# Side-chain changes in a nanobody against an *Escherichia coli* HNH motif protein

The target was an HNH endonuclease signature motif containing protein from *Escherichia coli*, possibly a single domain of it. Its modelled binding site was formed mainly by helices and strands, and combined aromatic and aliphatic side chains with basic ones.

Target sequence: MKKRIREAFEYQNGQLIWKYRPASHFKSPHAWKSTNSRMAGKPAGKVKADGYVTICLDGKNQYVHRLVWEYHFGDIPAGMEIDHINHNRADNRIENLRLVTRAENAKNLAQRSPTKRNGGQLERIKKALAGTNHR

Starting binder, a 117-residue nanobody: QVQLQESGGGLVQPGGSLRLSCAASGSSLSIYSMGWYRQAPGKQRELVAAISSSGFIYYADSVKGRFTISRDNAKNTVYLQMNSLKPEDTAVYYCTALIAETDDRYWGQGTQVTVSS

A model of the two together, with the target as the first chain:
Amino acid sequence: MKKRIREAFEYQNGQLIWKYRPASHFKSPHAWKSTNSRMAGKPAGKVKADGYVTICLDGKNQYVHRLVWEYHFGDIPAGMEIDHINHNRADNRIENLRLVTRAENAKNLAQRSPTKRNGGQLERIKKALAGTNHR
Amino acid sequence: QVQLQESGGGLVQPGGSLRLSCAASGSSLSIYSMGWYRQAPGKQRELVAAISSSGFIYYADSVKGRFTISRDNAKNTVYLQMNSLKPEDTAVYYCTALIAETDDRYWGQGTQVTVSS
């Protein structure tokens, strides 16, 4: 599948910023001009209830941490996932991302403790909101 | 259209050091994200270290604190300094260059690193 990440976004300190996208990304000249007028230059993505940031790109929801990795280093290797080093799912700075095996990632999710599942949801939302307010 | 040539591999004792070099020709390194992968017999090729075209650096957990990636744009060369080598670091090491916009990736021929007592 052809990736258009660098044609669609510029990376800035853990955020993807919408570029003025080429007409080839759109079905019509109207969609091209309208979308770019509305979105170009703005931060992309929404924080979900689970703390991850997602973007809709080409009709598909995608995780920002995966797009940030691919922006810098290309395809994620088979059998690997992208993990947040500091456990803040909205902190998508490239230096906070690492490759882990799917087996290791599943184990890490089951064993995480400081924001345990009952109280951790609120903490992740608060951290995500604080992270999105950084300049 | 970049060509990559690795050098610096060899046989070394545990705890030793090697410096791998990856000389590029046909294009300036400055436009690429550069990386080192390794592949041990019977295992999948794994990313060891990478440096993006913007200068951000990644290390696999298994090599953090022991390996250092760097680039010298004047010499059109990327290096991997490997210290405190362990037998599990034994592999063929491949240099790679990526143009993220096109997802075009180029590979060197590989250089063997063997860590054995």

Residues are numbered sequentially along each chain, without an antibody numbering scheme. All structures and effects on binding were computed rather than measured.

In the starting model, the binder's second complementarity-determining region (CDR2) covered a largely hydrophobic patch that included target Tyr11, Trp69, His72, Phe73, Ile94 and Leu99. CDR1 hydrogen-bonded to the backbone of target His72, and CDR3 reached target Arg6 and Phe73. This design was the first running best.

## Trial 1: alanine 100 to glutamate, arginine 105 to aspartate

The predicted effect of Glu100 and Asp105 on affinity was strongly detrimental. In CDR3, Ala100 had rested against target Arg6, and Arg105 had hydrogen-bonded to the backbone of target Phe73. The variant could not be placed reliably, so neither new acid could be singled out.

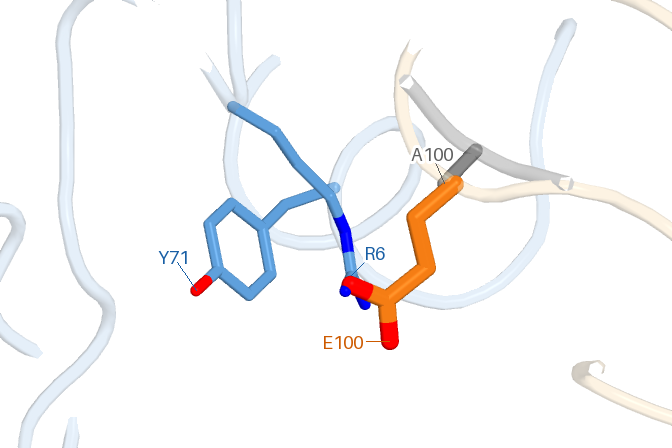
Alanine 100 to glutamate, overlaid on the earlier pose, with the old side chain gray, the new one orange, and target Arg6 and Tyr71 blue. Dashes in these pictures mark polar contacts in a single prediction; the description keeps to bonds found in a majority of the models.

## Trial 2: alanine 50 to tyrosine, arginine 105 to leucine

The Tyr50/Leu105 variant, set against the running best, was predicted to be a much weaker binder. Its position on the target was uncertain. Ala50 in CDR2 had lain against target Phe73, where a rigid tyrosine ring may not have fitted, and leucine could not supply the side-chain hydrogen bond of binder Arg105.

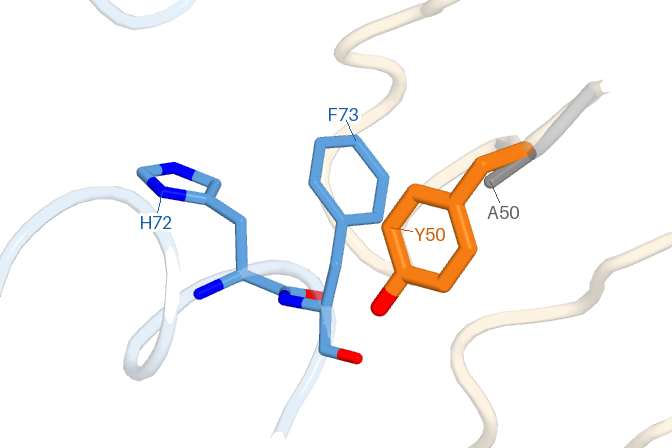
Alanine 50 to tyrosine, overlaid on the earlier pose beside target His72 and Phe73.

## Trial 3: serine 52 to alanine, phenylalanine 56 to arginine, alanine 100 to leucine

The complex with the binder bearing Ala52, Arg56 and Leu100 was expected to be far looser than with the running best. In CDR2, Ser52 had contacted target His72 and Phe73, and Phe56 had covered target Tyr11 and Ile94. A charge may have suited that nonpolar surface poorly, but no dependable arrangement emerged to separate the changes.

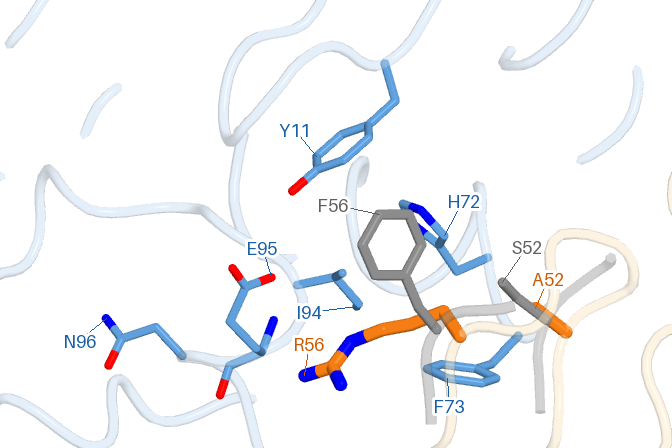
Phenylalanine 56 to arginine and serine 52 to alanine, with target Tyr11, His72, Phe73 and Ile94.

## Trial 4: isoleucine 51 to methionine, serine 52 to threonine, phenylalanine 56 to methionine

The computed effect of Met51, Thr52 and Met56 on affinity was highly detrimental. Binder Ile51 had only grazed target Phe73, whereas the other two positions sat directly on the patch. The new contacts were unresolved, although threonine's extra methyl group or the loss of the flat ring may have disturbed the fit.

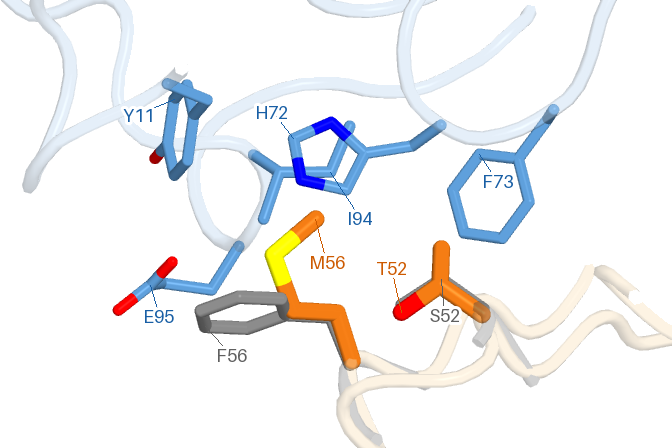
Phenylalanine 56 to methionine and serine 52 to threonine, overlaid near target Tyr11, His72 and Phe73.

## Trial 5: serine 30 to arginine, serine 33 to glutamine, alanine 100 to glutamate

Against the running best, the Arg30/Gln33/Glu100 variant was modelled as a far weaker binder. In CDR1, Ser30 had lacked a consistent partner, but Ser33 had hydrogen-bonded to the backbone of target His72. Glutamine may have been too long for that spacing, although the variant's placement was too uncertain to tell.

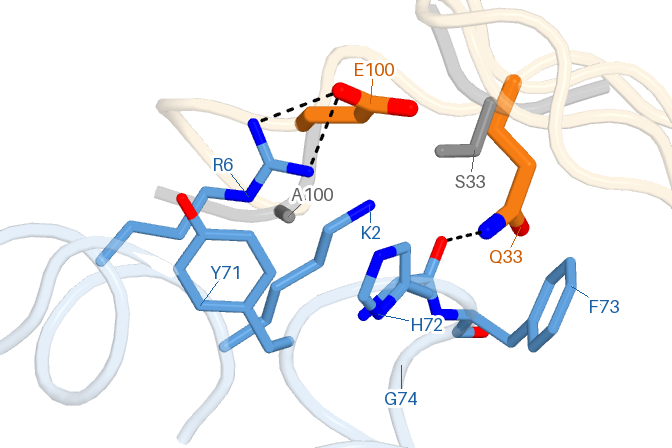
Alanine 100 to glutamate and serine 33 to glutamine, with target Lys2, Arg6 and His72.

## Trial 6: serine 52 to phenylalanine, alanine 100 to serine, glutamate 101 to glutamine

With Phe52, Ser100 and Gln101 in the binder, the predicted complex was much looser than with the running best. No credible binding mode was found. A large ring at position 52 could have crowded target His72 and Phe73, but both CDR3 changes also altered residues that had touched target Arg6.

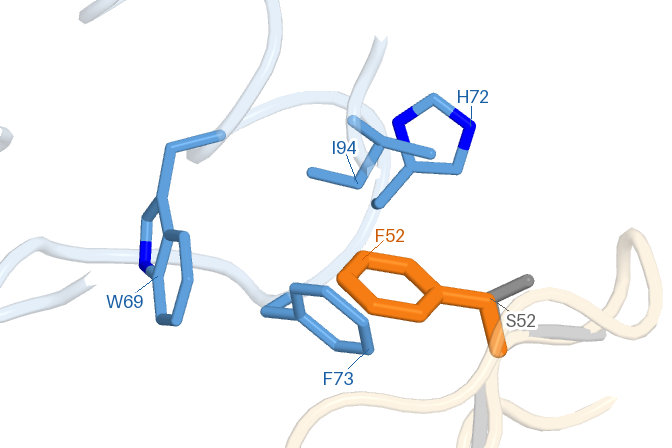
Serine 52 to phenylalanine, overlaid near target Trp69, His72 and Phe73.

## Trial 7: tyrosine 58 to valine, arginine 105 to isoleucine

The expected effect of Val58 and Ile105 on affinity was severely detrimental. Tyr58 in CDR2 had spanned target Trp69, Phe73, Arg98 and Leu99 and hydrogen-bonded to the Leu99 backbone. Valine lacks both the reach and the hydroxyl, which may explain why the variant found no well-defined position, though the change at 105 could have contributed.

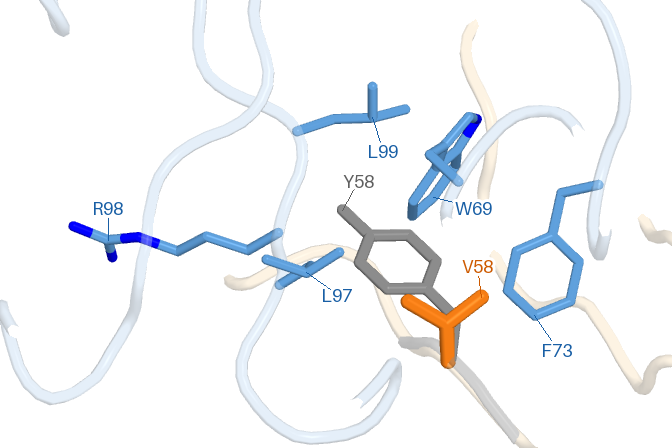
Tyrosine 58 to valine, overlaid near target Trp69, Phe73, Arg98 and Leu99.

## Trial 8: phenylalanine 56 to leucine, tyrosine 58 to glutamate, leucine 98 to isoleucine

The Leu56/Glu58/Ile98 variant was computed to bind far more weakly than the running best, which remained the starting design. Its contacts could not be assigned reliably. Removing both CDR2 rings and bringing an acid to the hydrophobic patch probably mattered more than reshaping Leu98, a CDR3 contact of target Phe73.

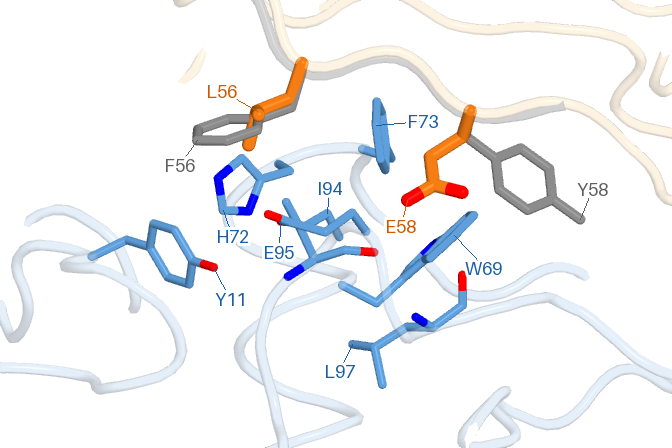
Tyrosine 58 to glutamate and phenylalanine 56 to leucine, overlaid near target Tyr11, Trp69, Phe73 and Ile94.

## Trial 9: serine 54 to glutamate, arginine 105 to asparagine

The complex with the binder bearing Glu54 and Asn105 was predicted to be tighter than with the running best, and both changes were carried forward. Ser54 in CDR2 had made no lasting contact, whereas glutamate formed a salt bridge with target Arg6. Asn105 gave up the hydrogen bond to the target Phe73 backbone, and binder Ala100 left Arg6. The new charge pair plausibly outweighed these losses, although neither change was tested alone.

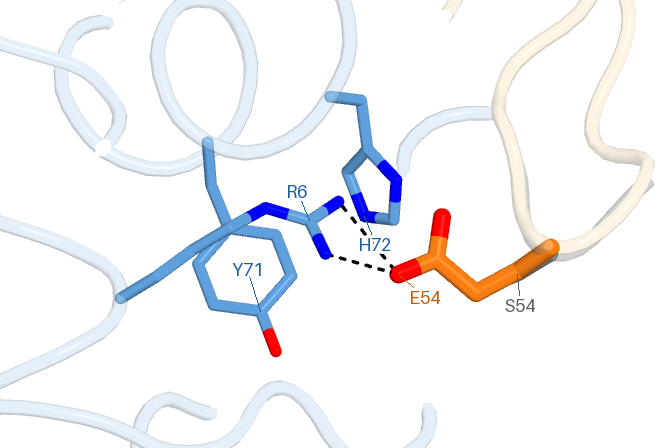
Serine 54 to glutamate, with target Arg6, Tyr71 and His72.

## Trial 10: glutamate 54 to aspartate, alanine 100 to glutamate

The modelled effect of Asp54 and Glu100 on affinity was strongly detrimental. The shorter acid at 54 kept the salt bridge to target Arg6. Binder Ala100 had by then settled against target Lys2, whereas glutamate only brushed target Lys2, Lys3 and Asp75. Lost packing and an unpaired charge may have contributed, but the contacts did not fully explain so large a decline.

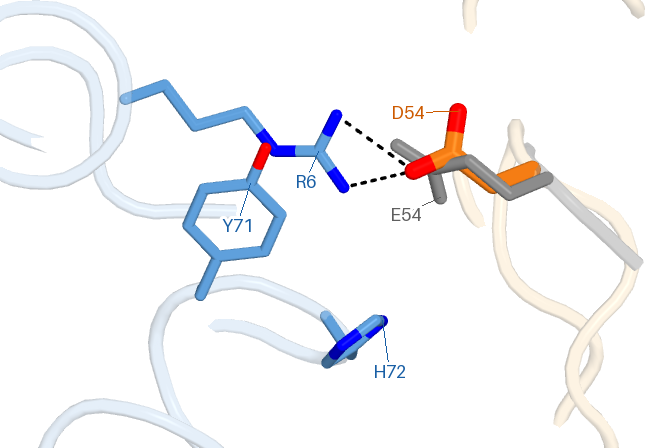
Glutamate 54 to aspartate, with target Arg6, Tyr71 and His72.

## Trial 11: alanine 50 to leucine, leucine 98 to isoleucine

The Leu50/Ile98 variant, set against the running best, was predicted to be a stronger binder and replaced it. Leu50 reached target Trp69 as well as Phe73, and Ile98 packed against target Lys2, which Leu98 had only skimmed. Binder Ser33 exchanged its hydrogen bond to target His72 for contact with Phe73, while framework Leu47 lost target Trp69 and Leu99. Leucine may have filled space beside the target's rings more comfortably than the tyrosine of trial 2.

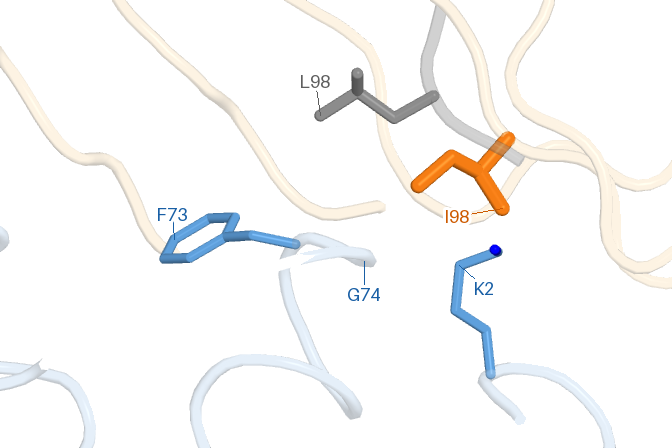
Leucine 98 to isoleucine, with target Lys2, Phe73 and Gly74.

## Trial 12: tyrosine 32 to aspartate, phenylalanine 56 to asparagine

The binder bearing Asp32 and Asn56 was expected to form a looser complex than the running best. In CDR1, position 32 traded packing against target Arg6 for packing and a salt bridge with target Lys2. Phe56 had contacted target Tyr11, His72, Ile94 and Glu95, but asparagine retained only His72, with which binder Ser52 lost contact. The added charge pair apparently could not compensate for the missing ring.

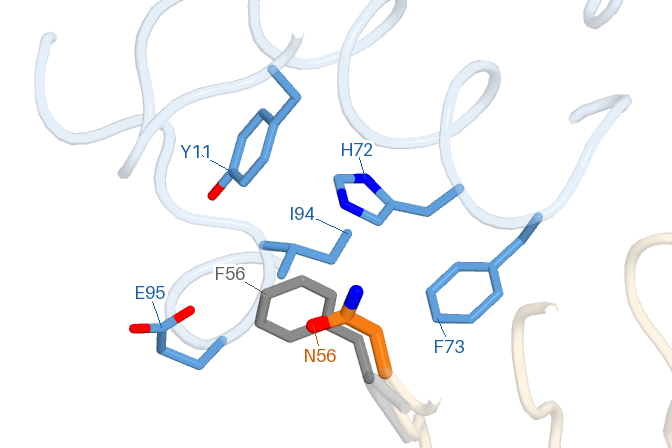
Phenylalanine 56 to asparagine, with target Tyr11, His72, Ile94 and Glu95.

## Trial 13: glutamate 101 to valine, aspartate 103 to methionine

The predicted effect of Val101 and Met103 on affinity was highly detrimental. In CDR3, Glu101 had scarcely reached target Lys3, but Asp103 had hydrogen-bonded to the backbone of target Met1, Lys2 and Lys3 and formed a salt bridge with Lys2. Neither replacement held a contact, and the binder shifted, losing packing against target Arg6, Phe73 and Tyr11 at positions 32, 33 and 56, respectively. Aspartate suits the exposed backbone amides at the start of a helix, so its removal was the likelier cause.

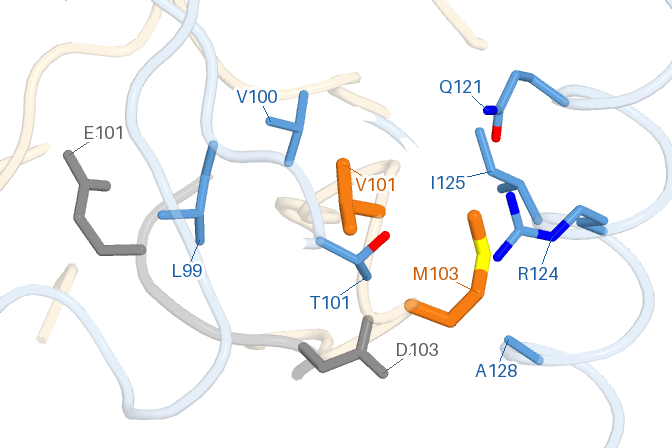
Aspartate 103 to methionine and glutamate 101 to valine, with the old binder overlaid on the new pose near target Leu99, Arg124 and Ile125.

## Trial 14: isoleucine 31 to threonine, isoleucine 99 to aspartate, alanine 100 to asparagine

The Thr31/Asp99/Asn100 variant was computed to be a stronger binder than the running best, and all three changes were kept. Positions 31 and 99 had no stable target contact before or after. Ala100 had lightly touched target Lys3, whereas asparagine hydrogen-bonded to target Lys2 and lay against Arg6. Binder Ser33 also gained a hydrogen bond to Lys2 while leaving target Phe73, and binder Tyr32 lost Arg6. The neutral amide offered the most direct explanation, but indirect effects of the other changes remained possible.

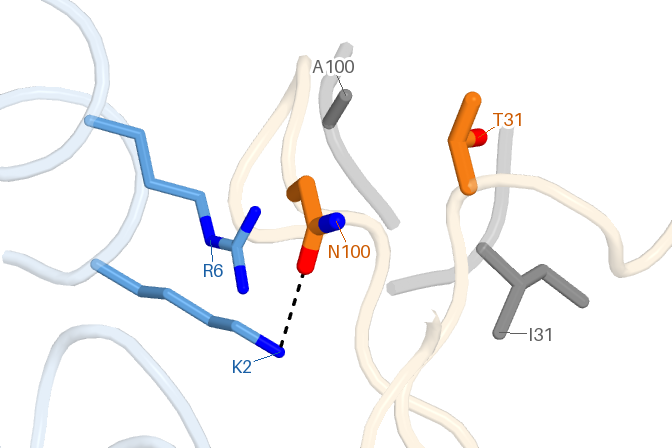
Alanine 100 to asparagine and isoleucine 31 to threonine, with target Lys2 and Arg6.

## Trial 15: leucine 50 to valine, serine 53 to tyrosine, tyrosine 58 to arginine

With Val50, Tyr53 and Arg58 in the binder, the modelled complex was far looser than with the running best. Its geometry was unreliable. Binder Ser53 had made only marginal contact with target Arg6, while Leu50 and Tyr58 had both covered target Trp69 and Phe73. Shortening one and charging the other probably undermined that shared packing.

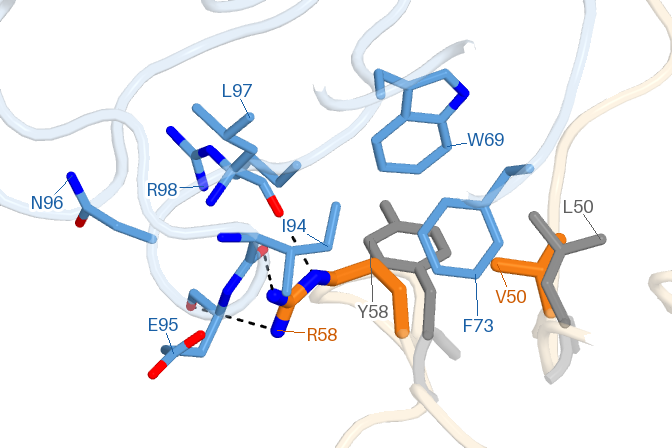
Tyrosine 58 to arginine and leucine 50 to valine, with target Trp69, Phe73 and Arg98.

## Trial 16: phenylalanine 56 to arginine, threonine 102 to glutamate

The expected effect of Arg56 and Glu102 on affinity was detrimental. Arginine preserved contact with target His72 and Ile94 but lost Tyr11 and Glu95, suggesting that its chain only partly replaced the ring. Position 102 in CDR3 stayed at the fringe of target Lys3. Binder Ser33 regained its hydrogen bond to the target His72 backbone, while binder Asp103 stopped packing against target Lys2.

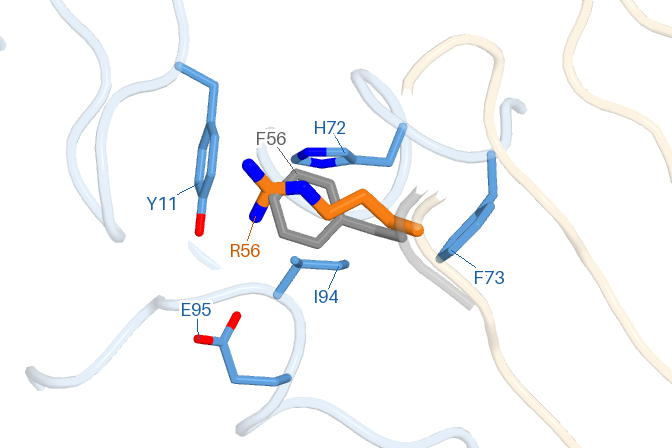
Phenylalanine 56 to arginine, with target Tyr11, His72, Ile94 and Glu95.

## The final design and what the target favored

The overall best design came from trial 14 and also carried the changes of trials 9 and 11. It was predicted to bind far better than the start, with a confidently modelled interface.

Final sequence: QVQLQESGGGLVQPGGSLRLSCAASGSSLSTYSMGWYRQAPGKQRELVALISSEGFIYYADSVKGRFTISRDNAKNTVYLQMNSLKPEDTAVYYCTAIDNETDDNYWGQGTQVTVSS

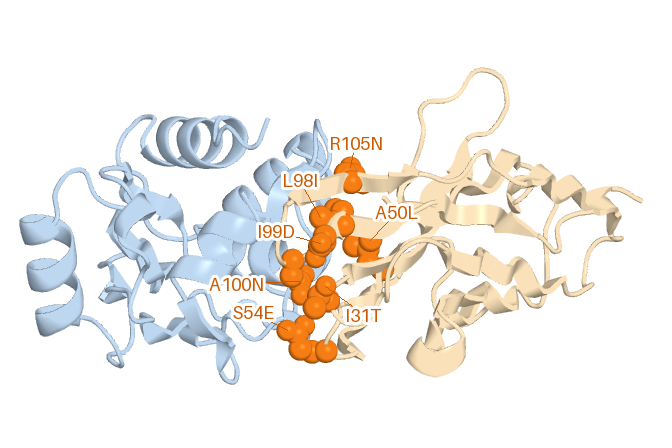
The final complex, with the target pale blue, the binder pale orange and side chains differing from the start as orange spheres.

The predictions favored a hydrophobic CDR2 face over target Trp69, Phe73 and their neighbors: leucine at binder position 50, a small serine at 52, phenylalanine at 56, and tyrosine at 58 for both packing and a backbone hydrogen bond. At the target's basic amino terminus they favored polar partners, with binder Glu54 pairing with Arg6, binder Ser33 and Asn100 hydrogen-bonding to Lys2, and binder Asp103 engaging the backbone.

The predictions disfavored every variant that replaced binder Ser52, Phe56, Tyr58 or Asp103, or placed glutamate at 100, so nearby positive charge did not make every acid useful. Because changes were always tested in combination, these preferences at individual positions remained inferences.